Scientist: The target is thiamine diphosphokinase from a Chloroflexota bacterium.

Target sequence: MQIVVALAGEIHDSGLVRSALNGAGLIVAADSGANRLRSLGILPHVVIGDLDSLQGDDLFNLKAVGVEFEPHPDPEQRTDGDVAIEYALKRGATSIIVVGLFGGPRYDHAVANLYLLTHPGLRQVPTWTVDGWTALTVLNGDGISQAHFHGQIGDYVTITAVSETVEGITTVGLKWPLANASFTRGLNEGTSNELINDRAMIQIASGTAFASHHFRSERLPTG

Starting minibinder: RKLTEEEREEVIEEIKEEAKEDVKDEDDDDEVEVNVSPDEDDDGTVIMVMVKVGNKHSFFVYVN

Computed backbone of the complex, before any changes:
């Protein structure tokens, strides 16, 4: 079952985001992520956290249509996003898509949310974040270590080291190919590579990296 | 133009097969996990498929 986790950050509406939400077997909203989804006309199945972030009649209306509410079990120890990811795993997620990861005023939350993608329980679960026309995944040398991307010539692909080093980076189908390369965190050695055909592959041997695919907007449907 | 339901099902199956080929290796003992995120209600069709076999995954986005 594919599960969408909605965090409290901004959601830039797009066909990519809509496809993720419409295809979800379960939508879990962390905290005010329910408000973000409501702005898109989308109802979550479950809301994680306390109810203080919901506005006006939203709580009443959501309960009336059968939305489940799960209290945050330990709000002083864990974020709502952390709990939402673990709830998704408990519900048997075979893949996870996160929306609302960035875009709020709180940079500390945005950084914490990004690092949720490195949650140990996700090591063997395909996990993506999508916003607008950008998708980003996590690769682990001791977990899911290879990703295939499908898109169009000229789409941007970025590889970012999350661990201190990432080794054995090998790519196919990119303008600047890598063969058993090593990246060091903080040097930003893999930004804005490009597809040279309709697909690419990225593989790592050790460490943790983010890999992102940005779909070029001039070649996408209006919307 | 909007895809018919039959056309959309054909595209989904084609995408699934391509995504499976990305992650398929000579060891066929691995379990194939397929997740489909079709958009049924829009005027422009965006379909996403994720496939996982072992430590590999494929993320396929179809845009009509």
């Amino acid at each position: 079952m594919q599960i969408v986790v909605a965090l409290a950050g901004e959601i830039h509406d797009s066909g990519l985001v809509r496809s993720a939400l419409n295809g979800a077997g379960l939508i879990v909203a962390a905290d005010s992520g329910a408000n973000r989804l409501r702005s898109l006309g989308i109802l979550p199945h479950v809301v994680i956290g306390d109810l203080d972030s919901l506005q006006g009649d939203d709580l009443f209306n959501l309960k009336a249509v059968g939305v489940e509410f799960e209290p945050h079990p330990d709000p002083e120890q864990r974020t709502d996003g952390d709990v939402a990811i673990e709830y998704a795993l408990k519900r048997g997620a075979t893949s996870i898509i996160v929306v609302g990861l960035f875009g709020g005023p709180r940079y500390d939350h945005a950084v914490a949310n990004l690092y949720l993608l490195t949650h140990p329980g996700l090591r063997q679960v395909p996990t993506w974040t999508v916003d607008g026309w950008t998708a980003l995944t996590v690769l682990n040398g001791d977990g899911i270590s290879q990703a295939h991307f499908h898109g169009q010539i000229g789409d941007y692909v970025t590889i970012t080291a999350v661990s201190e080093t990432v080794e054995g980076i090998t790519t196919v189908g990119l303008k600047w190919p890598l063969a058993n390369a090593s990246f060091t965190r903080g040097l930003n050695e893999g930004t804005s590579n490009e597809l040279i055909n309709d697909r690419a592959m990225i593989q790592i041997a050790s460490g943790t990296a983010f890999a992102s695919h940005h779909f070029r907007s001039e070649r996408l449907p209006t919307g | 133009r909007k895809l018919t339901e039959e056309e959309r099902e054909e595209v989904i199956e084609e995408i699934k097969e391509e995504a499976k080929e990305d992650v398929k290796d000579e060891d066929d003992d691995d379990e194939v996990e397929v997740n489909v995120s079709p958009d049924e209600d829009d005027d422009g069709t965006v379909i996403m498929v994720m496939v996982k076999v072992g430590n590999k995954h494929s993320f396929f986005v179809y845009v009509n």

Colleague: All structures and binding changes here are computed predictions, with no measurement to confirm them.

Scientist: What does P38V do in the binder's first strand?

Colleague: It outperforms the starting design in silico and becomes the current lead. Proline only grazes the target's N22, whereas valine makes a backbone hydrogen bond to it, plausibly using the amide hydrogen that proline lacks. Nearby, binder N35 and S37 gain hydrogen bonds to target S95 and S19.

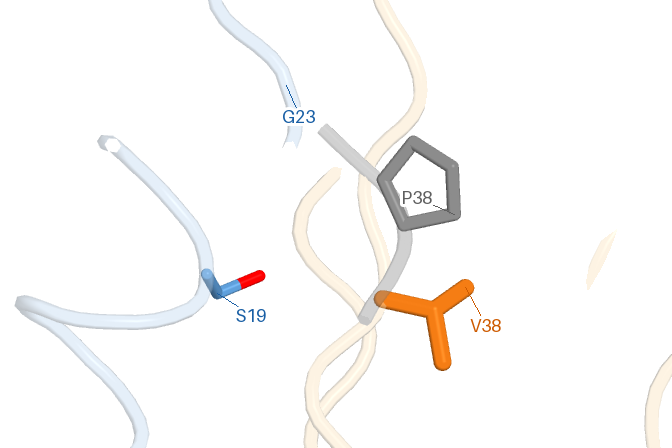
P38V near target S19 and G23, with the old side chain gray, the new one orange and target residues blue. Dashes in these pictures mark polar contacts in a single prediction; a bond that most other predictions lack is treated as absent in the text.

Scientist: And D22E, in the binder's helix?

Colleague: That underperforms the current lead in silico. Glutamate keeps the salt bridge with target R199 and the hydrogen bond to H150, but loses a backbone hydrogen bond to H148. The charge is unchanged, so the extra length may fit less well.

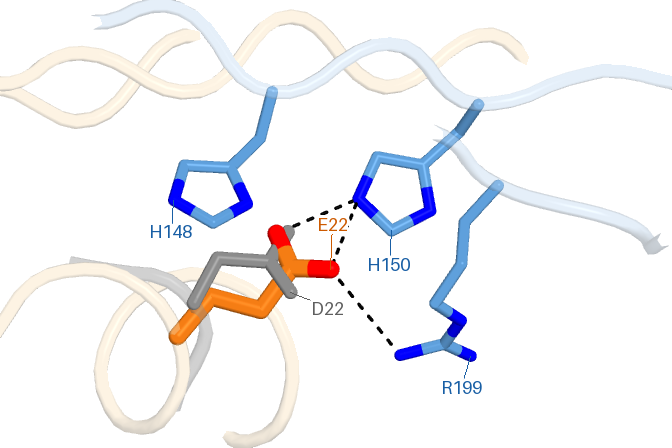
D22E beside target H148, H150 and R199.

Scientist: What about N55L in a binder loop, with F59H in the third strand?

Colleague: The variant underperforms badly in silico. Leucine packs on target G143 and I144 but gives up the side-chain hydrogen bond to S145 and backbone pairing with Q146. Histidine still touches target W128 but loses phenylalanine's contacts with L16 and A135, a greasy patch that probably suits a polar ring poorly. Either mutation could be responsible.

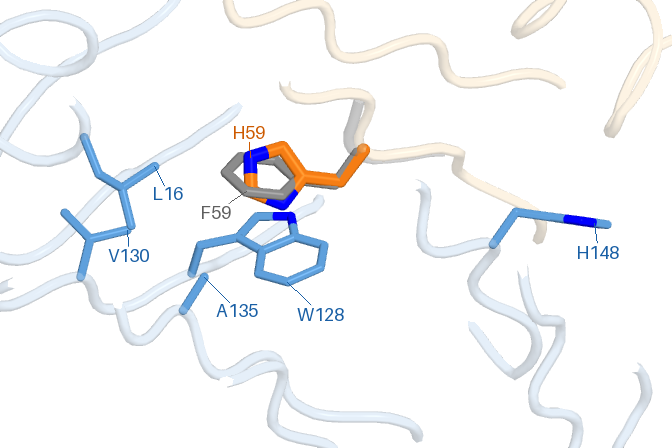
F59H with target L16, W128, V130, A135 and H148.

Scientist: How do M48F and H57N fare, in the second and third strands?

Colleague: In silico, they fall far below the current lead. Phenylalanine trades contact with target L16 for I97. Asparagine keeps the backbone pairing with target Q146 and H148 but loses histidine's packing on P126, W128, T137, I144 and A147. It may be too short, though its effect isn't isolated.

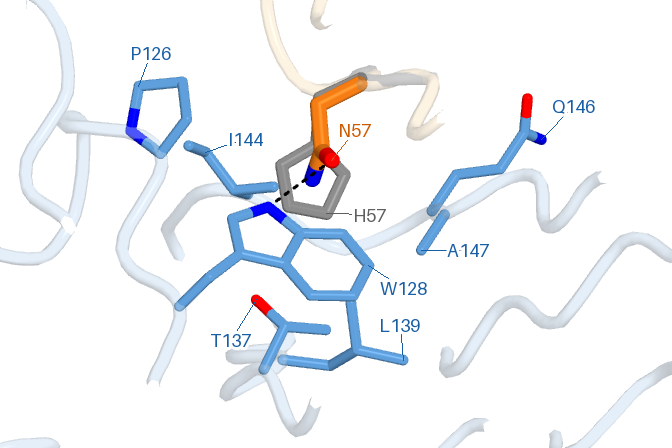
H57N among target P126, W128, T137, I144 and their neighbors.

Scientist: Suppose the binder's loops take D43Y and N55Y.

Colleague: This variant underperforms by a wide margin in silico. Y43 packs on target P221, which aspartate only brushed. Y55 rests against target Q124, and the hydrogen bonds to S145 and Q146 disappear. Both replacements of N55 disturb that network, suggesting it matters, although each comes with another mutation.

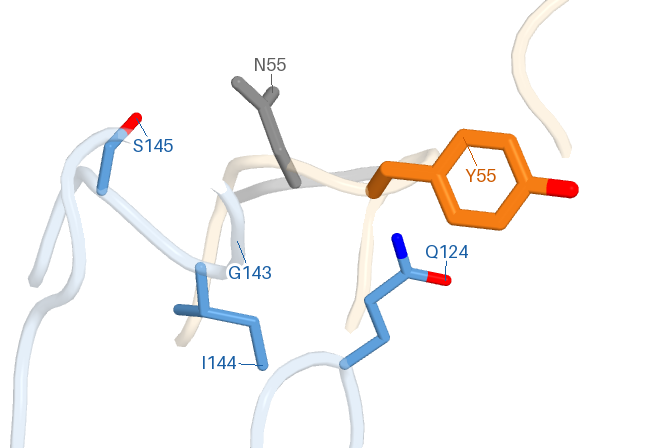
N55Y near target Q124, G143, I144 and S145.

Scientist: What happens with F59P alone?

Colleague: It underperforms heavily in silico, and the binder can't be placed with confidence. Phenylalanine packs on target L16, W128 and A135 while its backbone pairs with H148 and H150. Proline has neither the aromatic ring nor an amide hydrogen, so it likely disrupts both packing and pairing.

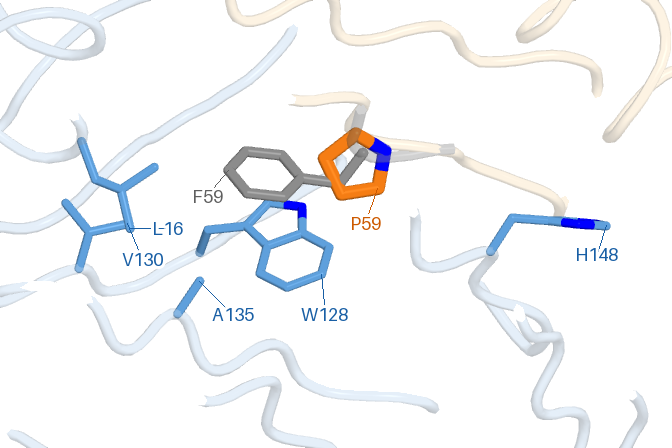
F59P with target L16, W128, V130, A135 and H148.

Scientist: And S37D, in the first strand?

Colleague: It ties with the current lead in silico and isn't kept. Serine's hydrogen bonds to target S19 give way to packing on S19 and G23. Binder D39 gains a backbone hydrogen bond to S19, which may compensate.

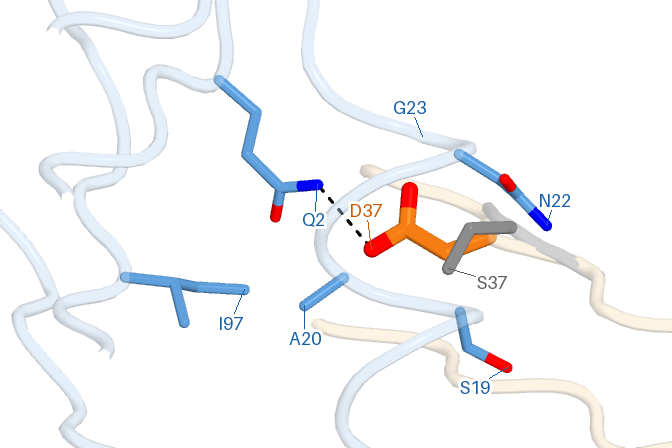
S37D near target S19, A20, N22 and G23.

Scientist: What about V46A with M50R, both in the second strand?

Colleague: Together they underperform in silico. Alanine keeps contact with target G15 but no longer reaches W133. Arginine stays on target I97 and hydrogen bonds to Q2, but leaves W128. Lost packing or a charge beside hydrophobic residues could explain it, and the first strand sheds contacts too.

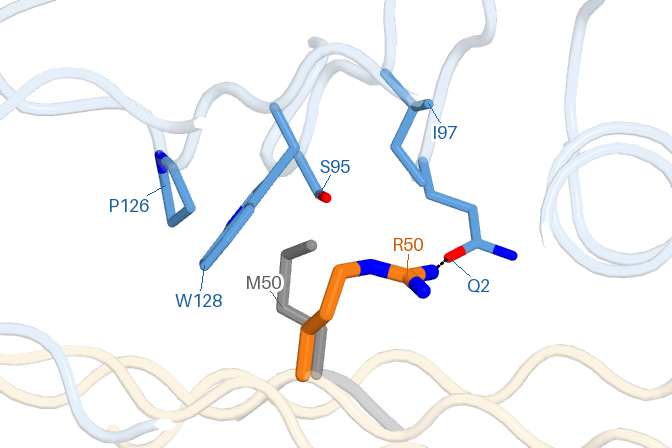
M50R with target Q2, S95, I97, P126 and W128.

Scientist: How does M50T compare?

Colleague: The prediction is about level, so methionine stays. Threonine swaps packing on target I97 and W128 for a hydrogen bond to Q2, while binder M48 takes up contact with I97. Losing W128 contact at this position therefore seems tolerable, and is unlikely to explain the previous result by itself.

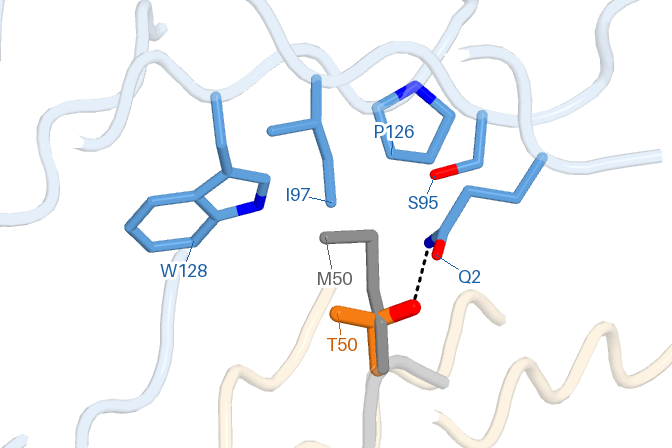
M50T with target Q2, S95, I97, P126 and W128.

Scientist: What do E18K in the helix and S58R in the third strand do?

Colleague: They underperform severely in silico, leaving no reliable binding pose. In the current lead, E18 lightly touches target H150 and R199, and S58 brushes H148 and H150. Added positive charge near R199 might be repelled, but without a dependable structure that is only an inference.

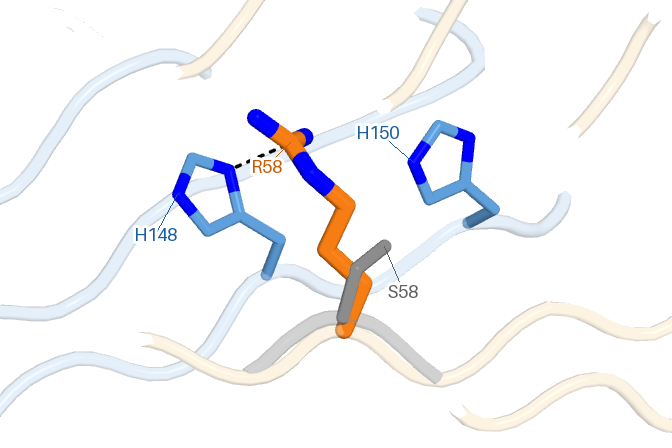
S58R beside target H148 and H150.

Scientist: And H57Q, in the third strand?

Colleague: This mutation outperforms the current lead in silico and is carried forward with P38V. Glutamine loses contact with target P126 but preserves the backbone pairing, packs on W128, I144 and A147, and adds hydrogen bonds to W128 and T137. It is one carbon longer than asparagine, which probably lets its amide reach those partners.

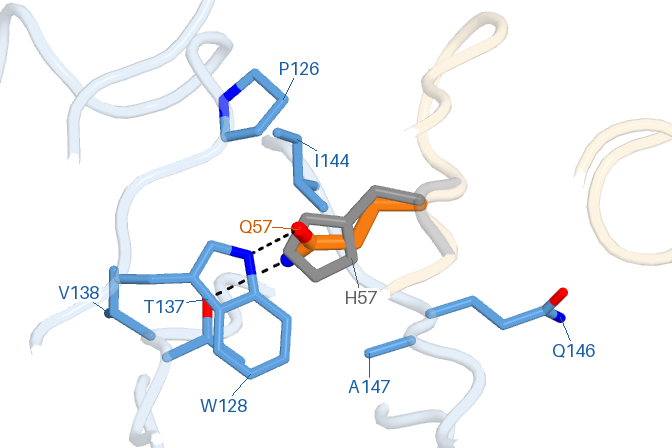
H57Q among target P126, W128, T137, I144 and their neighbors.

Scientist: What about K52R in the second strand, with F60N in the third?

Colleague: They make little difference in silico and aren't retained. Arginine stays on target P126, trading I144 contact for a hydrogen bond to the backbone of Q124. Asparagine packs on target H150 as phenylalanine does, so position 60 may not need a ring.

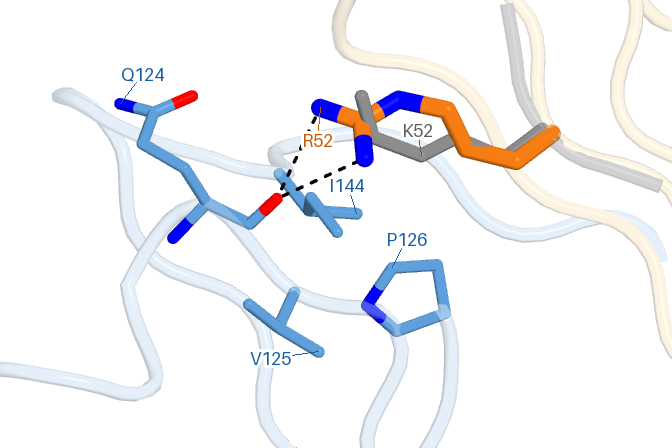
K52R near target Q124, V125, P126 and I144.

Scientist: How does S37G with S58V fare?

Colleague: The pair outperforms the current lead in silico, and both mutations are kept. Glycine gives up a hydrogen bond to the backbone of target S19, barely meeting S19 and G23. Valine, which suits strands, packs on target H148 where serine only grazed it. Binder E18 also gains packing on target R199, and D22 a salt bridge to it. Neither mutation can be credited alone.

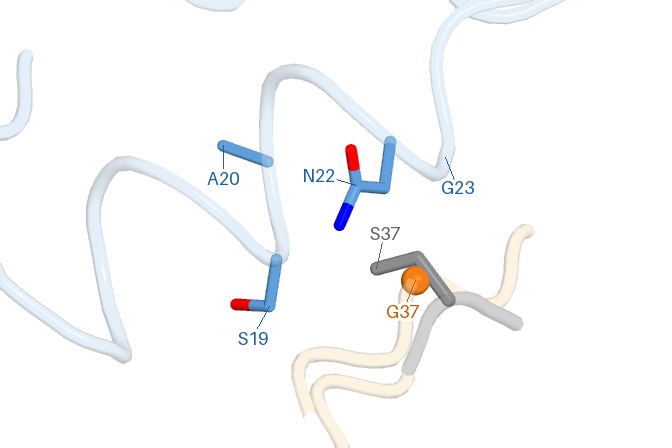
S37G near target S19, A20, N22 and G23.

Scientist: What does K52N do?

Colleague: It performs much like the current lead in silico, so lysine remains. Asparagine holds on to target P126 but loses I144. Positive charge appears optional at this binder position.

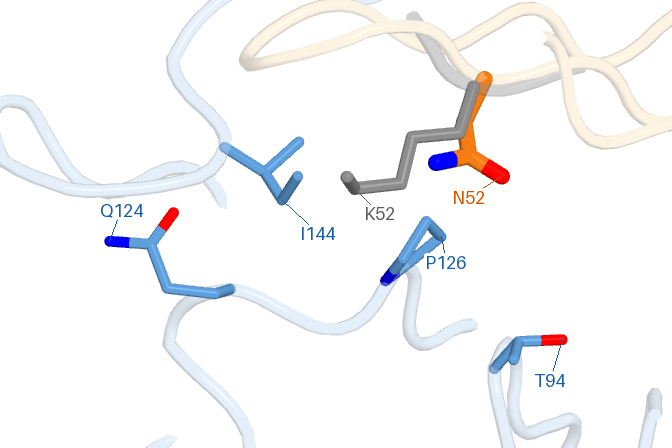
K52N with target T94, Q124, P126 and I144.

Scientist: And F59Y?

Colleague: Predicted binding is essentially unchanged, and phenylalanine stays. Tyrosine preserves the backbone pairing and the packing on target W128 and A135, exchanging L16 for H213. Binder M48 and V61 pick up L16, which may offset that loss.

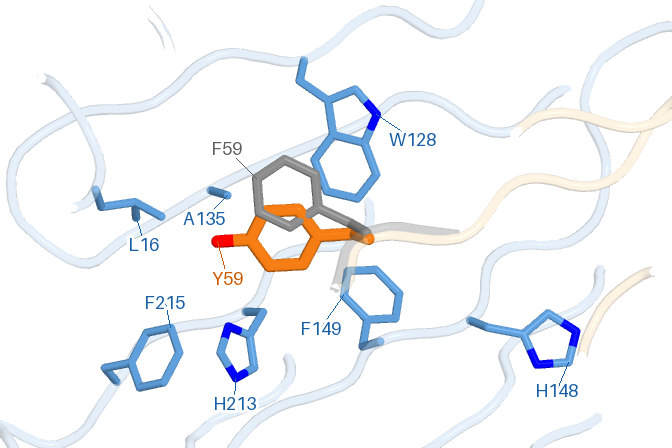
F59Y with target L16, W128, A135, H213 and their neighbors.

Scientist: Which design is best overall?

Colleague: The one carrying S37G, P38V, H57Q and S58V. It far outperforms the starting design in silico, with a confidently predicted interface.

Final sequence: RKLTEEEREEVIEEIKEEAKEDVKDEDDDDEVEVNVGVDEDDDGTVIMVMVKVGNKQVFFVYVN

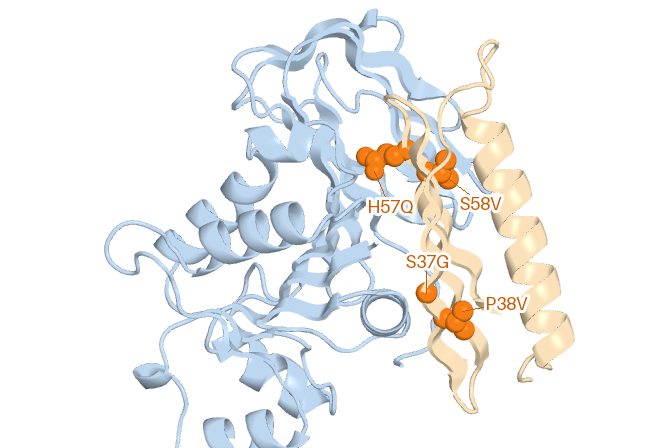
The final complex, with the target pale blue, the binder pale orange and side chains that differ from the start as orange spheres.

Scientist: So what does this target want from a binder?

Colleague: The predictions favor a strand whose backbone pairs with target Q146, H148 and H150. On the binder, position 57 suits glutamine, which reaches target W128 and T137, and position 59 suits phenylalanine or tyrosine over W128 and A135. Binder N55 appears worth keeping for its bonds to target S145 and Q146, as do acidic residues near R199, with aspartate preferred at 22.

Valine beats proline at binder position 38 in these models, and G37 with V58 helps as a pair. Hydrophobic V46, M48, V61 and V63 supply further packing, while positions 50, 52 and 60 accept some polar replacements.

The predictions disfavor proline in the pairing strand. Less certainly, since these changes come in pairs, they argue against positive charge near target R199, and against large hydrophobic residues at binder position 55, asparagine at 57 and histidine at 59.